Nanobody mutations at the surface of a Desulfovibrio vulgaris DNA-binding protein

The surface that the nanobody covers on its target, a DNA-binding protein from Desulfovibrio vulgaris, is made of helices and adjoining loops. It is largely nonpolar, with a glutamate and an arginine set among small and aliphatic residues. All structures described here are computed, and every effect on binding is judged from those models rather than measured.

Target sequence: MYETTATHDAREARLPRVWLVGWEEIEQATGMTRKVLKPLITEAALPVRYIGGRPVTTATQLERWVAAGVGV

Starting nanobody sequence: QVQLQESGGGLVQAGGSLRLSCAKSGRNFFVVYMGWFRQAPGKEREFVAAIRWLAGSTNYADSVKGRFTILRDKGMNTAYLQMNSLEPEDTAVYYCAATRRLELTDSDFDFWGQGTQVTVSS

The two are predicted to dock like this:
């Protein structure tokens, strides 16, 4: 994985991170089902990683993804 | 897509308060910001306030800072605009809006409600 963004930006580090853990939280945040979301991990770079068997992302990652227009 | 429904408009005397609500619904209702715009008769629609839906940070137009507060309830998929110390100049149709863009400086939001009238009498 390449880091190509300003994820080390001091301004970004001052904002609280909003973690989304598990498909239920990701579904609620996006309004999409896991049946729709799971293929998007490979097909559209949906920023979900599995940690301990649970899908994990952050609000910032999802926001950047939807703004890039690769989502829905 | 994203559907937005406003409520809470009405007539109020100057110095009074009013709370607007906006519920989002529909398939794939994910947005980065929800917010409010207003349009007075004969004027261009102008930005009022926005909230970053998941993170909760807020932005306000200078004309409403300190008087208006934008809030959201993620569980209810609803944003609110609490309007205090209302002035006759706040009279307008208030529109709920939402966007999937990261930057508010573009001002054009992607999704719009139908609007609710707020009238502030002197």

Residues are numbered sequentially along each chain, not by an antibody scheme. All three binding loops, CDR1 to CDR3, reach the target in the starting model, and they converge on target E63, which meets binder F30, V32, R52 and L102. Each variant carries mutations in the binder and is compared with the template, the best design so far, beginning with the starting sequence.

The first variant, R100N/L102G, shortens two CDR3 residues: R100 rests on target V66, and L102 on target E63, R64 and A67. The pair is predicted to destabilize the complex strongly, and no reliable pose emerges. Loss of side-chain surface against the helix is a likely cause, though the two effects cannot be separated.

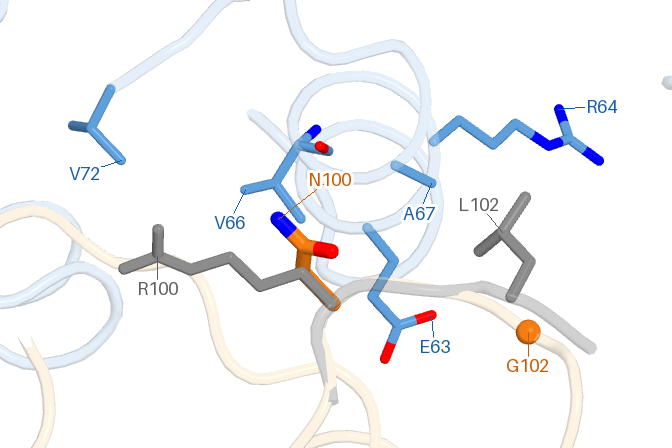
R100N/L102G laid onto the template's pose, with old side chains in gray, new ones in orange, and target E63, R64, V66, A67 and V72 in blue. In every panel, a dashed line is a polar contact in that particular model; the text goes by what most predictions agree on, which may be fewer bonds.

V32T replaces a methyl group with a hydroxyl in a CDR1 residue that lies against target E63. The prediction is a less stable complex, with the binder's placement uncertain. Since valine and threonine are nearly the same size, the position seems to prefer a nonpolar side chain, even beside a glutamate.

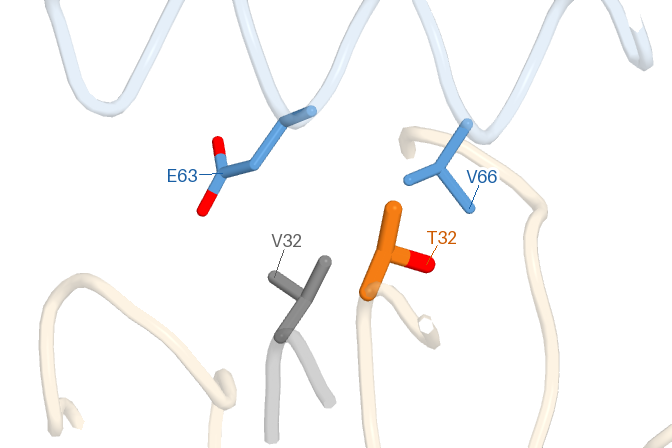
V32T beside target E63 and V66.

R101Q removes a positive charge from a CDR3 residue that has no lasting contact with the target. Predicted stability is essentially unchanged. The glutamine also stays clear of the target, which probably explains the tolerance.

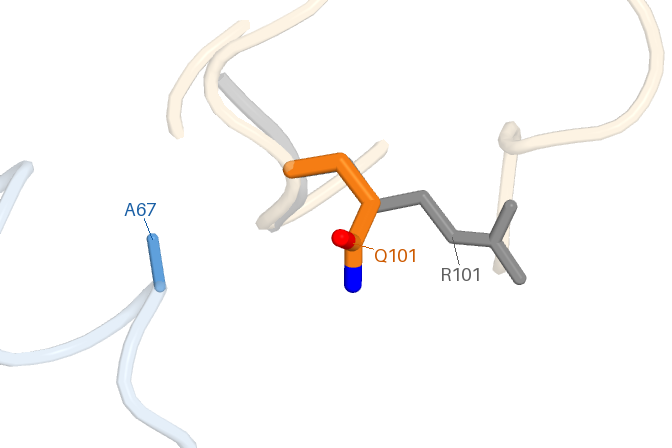
R101Q with target A67.

Y33S/L102E shrinks Y33, a CDR1 residue outside the contact surface, and puts a carboxylate where L102 meets target E63, R64 and A67. This variant is predicted to destabilize the complex and yields no dependable pose. Repulsion from target E63 is plausible, but losing the tyrosine could also disturb the binder's own loops.

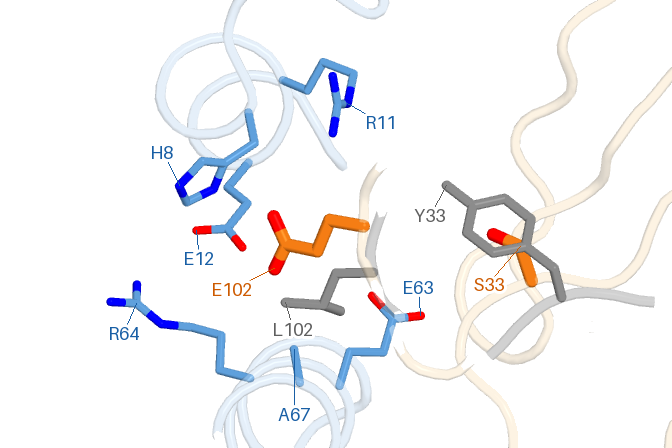
Y33S/L102E with target H8, R11, E12, E63, R64 and A67.

R52K exchanges one basic residue for another in CDR2, where R52 lies against target E63 and forms a salt bridge with it. The modelled complex is destabilized, and the pose becomes uncertain. Charge alone appears insufficient, perhaps because lysine lacks the reach and the flat, multiply hydrogen-bonding guanidinium group of arginine.

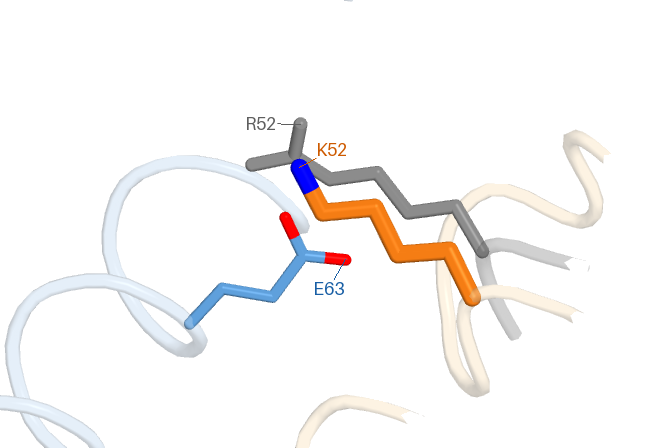
R52K beside target E63.

R52S/A55E replaces the same salt-bridging arginine with serine and makes A55, which only grazes target V18 and E63, acidic. A large destabilization is predicted, again without a trustworthy pose. CDR2 loses a positive charge and gains a negative one near target E63, and either change could contribute.

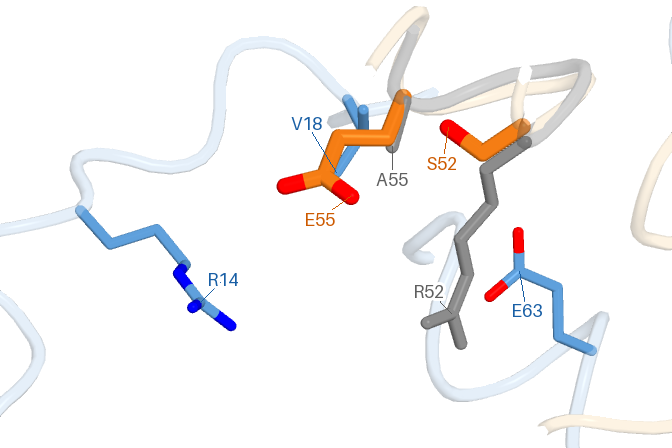
R52S/A55E with target R14, V18 and E63.

L54Y/L102A enlarges the CDR2 leucine that sits on target A29 and A59, and trims the CDR3 leucine on target E63, R64 and A67. Together they are predicted to destabilize the complex severely. The binder cannot be placed with confidence, so crowding by the tyrosine and a gap left by the alanine both remain conjectures.

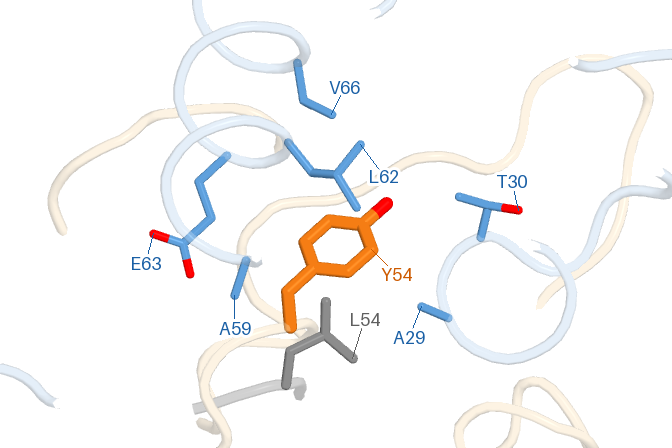
L54Y among target A29, T30, A59, L62, E63 and V66.

T58I/T105V makes two threonines aliphatic, one in CDR2 and one in CDR3, neither in steady contact with the target. The pair is predicted to stabilize the complex and becomes the template. I58 stays off the target and V105 only brushes target Y2, but the pose shifts: binder F29 gains a backbone hydrogen bond to target T30, and binder R52 meets target L15. The benefit may be indirect, through loop conformation, and cannot be assigned to either mutation.

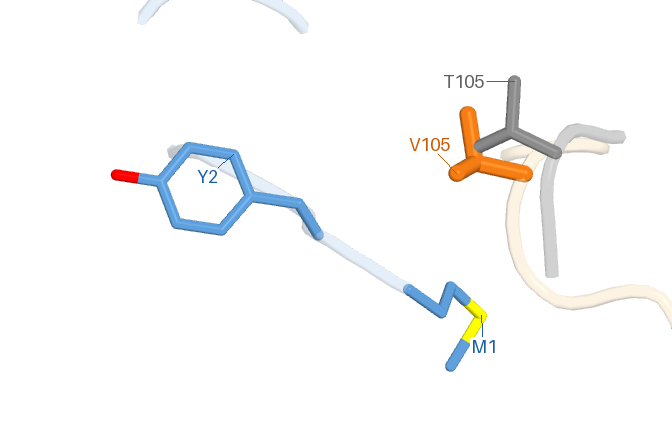
T105V near target M1 and Y2, with the old binder laid onto the new pose.

F29L/A55S alters F29, which lies on target T30 and G31 and makes that backbone bond, and A55, with its faint contact to target V18 and E63. The computed complex is more stable, and both mutations join the template. In the shifted pose, L29 only skims target T30, G31 and M32, and S55 has no regular partner. The backbone bonds from binder positions 29 and 30 to target T30 disappear, as does the contact with target L15. These losses do not explain the improvement.

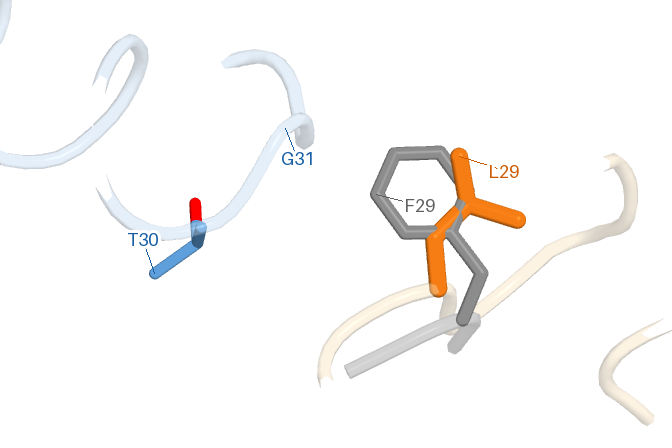
F29L near target T30 and G31, with the old binder laid onto the new pose.

D106E lengthens an acidic CDR3 residue that makes no consistent target contact. It is predicted to destabilize the complex. E106 remains unengaged, while the binder moves so that its F30 regains the backbone bond to target T30, its K74 meets target Q28, and its L102 leaves target R64. Evidently that hydrogen bond does not by itself ensure a better design.

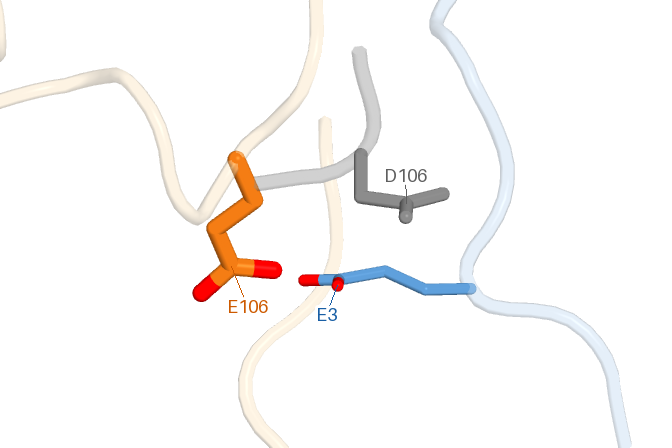
D106E with target E3, the old binder laid onto the new pose.

R27L/L104V changes R27 in CDR1, in light contact with target M32 and V36, and L104 in CDR3, which has no stable contact. Predicted stability falls. L27 retains only a glancing contact with target M32 and V104 makes none, although a shift restores the bond between binder F30 and target T30. The arginine's length or charge may be useful at this edge.

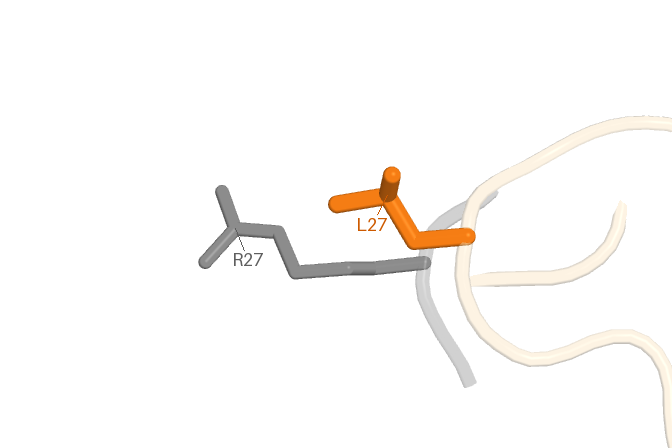
R27L, with no target residue close enough to be drawn.

I51M places a flexible, unbranched side chain at a CDR2 position that does not engage the target. The mutation is predicted to destabilize the complex. The pose moves, but M51 gains no contact that would explain the result; the isoleucine may help support the loop carrying binder R52.

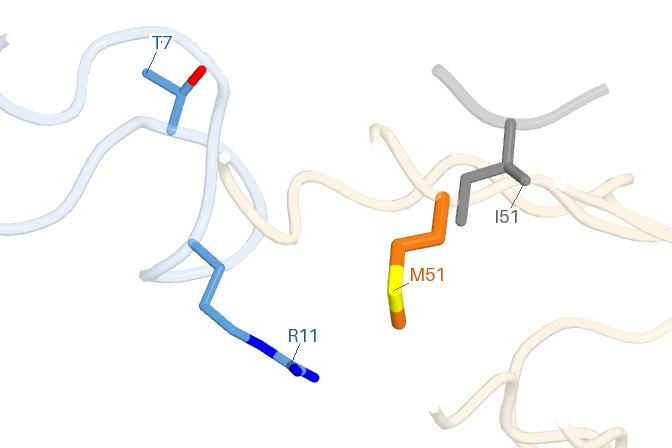
I51M with target T7 and R11.

F30I removes the CDR1 aromatic ring that sits among target T30, L62, E63 and V66. The modelled complex is about as stable as before, and the template keeps F30. I30 contacts target T30, W65 and V66 in an adjusted pose, while binder L102 loses target R64. The new nonpolar contact may offset what is lost.

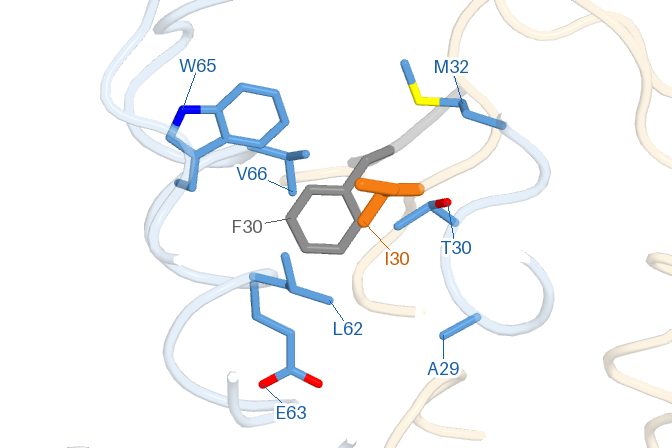
F30I among target T30, L62, E63, W65 and V66.

R100M/L102Y removes the charge of R100, now against target V66 and V72, and puts a bulky ring where L102 touches target E63, R64 and A67. Strong destabilization is predicted, with no well-defined pose. Keeping large side chains here is apparently not enough, and shape or charge probably matters too.

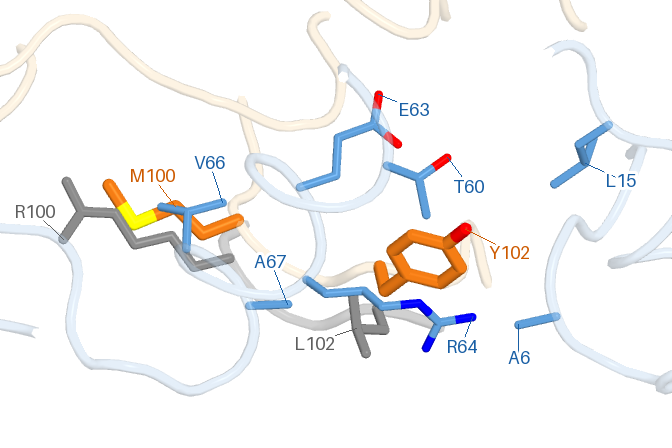
R100M/L102Y with target residues including E63, R64, V66 and A67.

R27L/L104F again replaces the arginine that skims target M32 and V36, this time with a phenylalanine in place of the noncontacting L104. The complex is predicted to lose stability. The pose shifts, L27 just reaches target M32, and F104 finds no partner. R27L is the shared suspect in this variant and R27L/L104V, but both also remove L104.

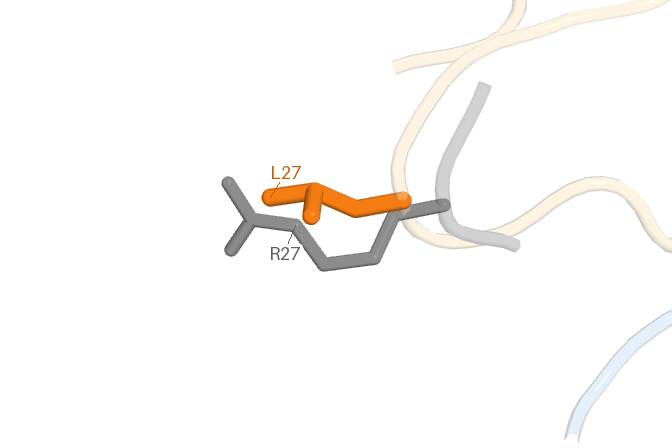
R27L in the R27L/L104F variant, with no target residue near enough to show.

N28Y introduces a large aromatic side chain in CDR1, where the asparagine touches only target M32 in the template. It is predicted to stabilize the complex and is carried forward. Y28 spreads across target M32, V36, L40 and V72. As the pose adjusts, binder R27 settles on target V36 and binder F30 recovers its backbone bond to target T30. The ring probably helps by covering a nonpolar patch that asparagine is too small and polar to bury.

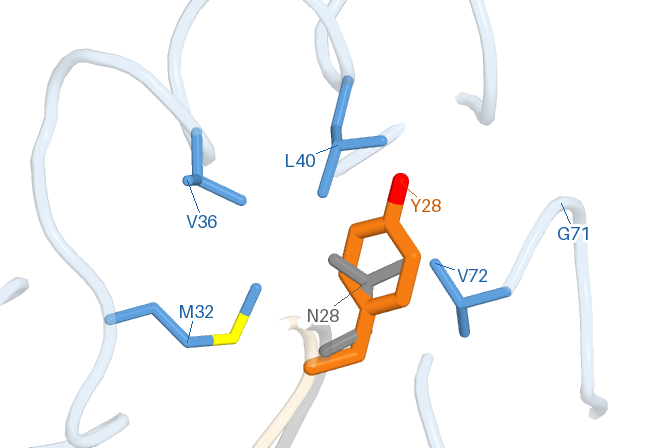
N28Y with target M32, V36, L40, G71 and V72.

F30I is next made on the Y28 template, where F30 contacts target T30, L62, E63 and V66 and holds the backbone bond. Here it is predicted to destabilize the complex greatly. I30 meets target T30, M32, W65 and V66 but lacks the bond. Binder L54 gains target L62, whereas binder R27, L29 and L102 lose target V36, G31 and R64, respectively. The pose adopted with Y28 seems to depend more on phenylalanine, so a mutation that is neutral in one background can be costly in another.

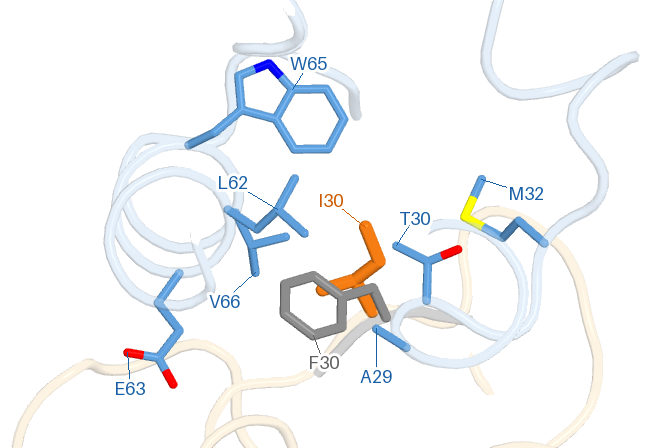
F30I on the Y28 template, among target T30, M32, L62, E63, W65 and V66.

F30M/L104M puts methionine both at that phenylalanine site and at L104, which lies off the interface. The predicted effect is destabilizing. M30 keeps the same target partners and the backbone bond, and M104 makes no steady contact, but the pose shifts and binder R27 leaves target V36. A flexible chain may fill the site less well than a rigid ring, although L104M could also contribute.

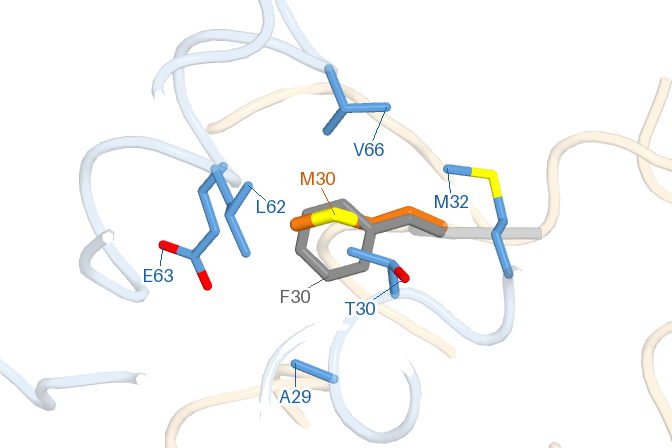
F30M among target T30, L62, E63 and V66.

Y28S/F30V shrinks both Y28, on target M32, V36, L40 and V72, and F30, on target T30, L62, E63 and V66. Computed stability drops sharply. S28 keeps only target V72, and V30 keeps target T30 and V66 without the backbone bond. Binder R27 loses target V36, while binder R52 gains a salt bridge to target E12 and binder L54 reaches target L62. These gains apparently cannot replace the surface buried by the two rings.

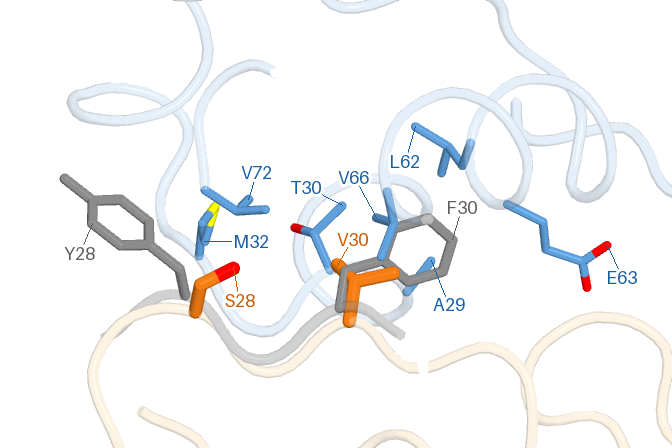
Y28S/F30V with target T30, M32, L62, E63, V66 and V72.

The best design overall is therefore N28Y/F29L/A55S/T58I/T105V. Its interface is modelled with confidence, and its complex is predicted to be far more stable than the starting one.

Final nanobody sequence: QVQLQESGGGLVQAGGSLRLSCAKSGRYLFVVYMGWFRQAPGKEREFVAAIRWLSGSINYADSVKGRFTILRDKGMNTAYLQMNSLEPEDTAVYYCAATRRLELVDSDFDFWGQGTQVTVSS

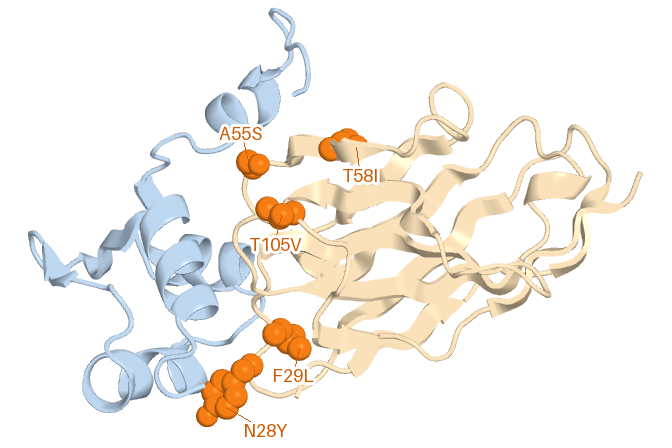
The whole final complex, with the target in pale blue, the binder in pale orange, and side chains that differ from the start as orange spheres.

Against this target, the predictions favor a binder that covers the nonpolar surface with two CDR1 aromatics: Y28 over target M32, V36, L40 and V72, and F30 among target T30, L62, E63 and V66, with a backbone hydrogen bond to target T30. Around target E63, they favor arginine over lysine at binder position 52 for the salt bridge, and valine over threonine at position 32. Binder L54 on target A29 and A59, R100 on target V66, and L102 on target E63, R64 and A67 extend the interface, with binder R27 and L29 at its rim, although the evidence for these comes only from paired mutations.

The predictions disfavor shrinking the two aromatics, and they disfavor the variants that add acidic residues near target E63 or replace binder L102 with smaller, charged or bulkier side chains. Positions without direct contact also need care: the models prefer binder I51 and D106 as they are, yet favor T58I/T105V, so each mutation is best judged in the template that will carry it.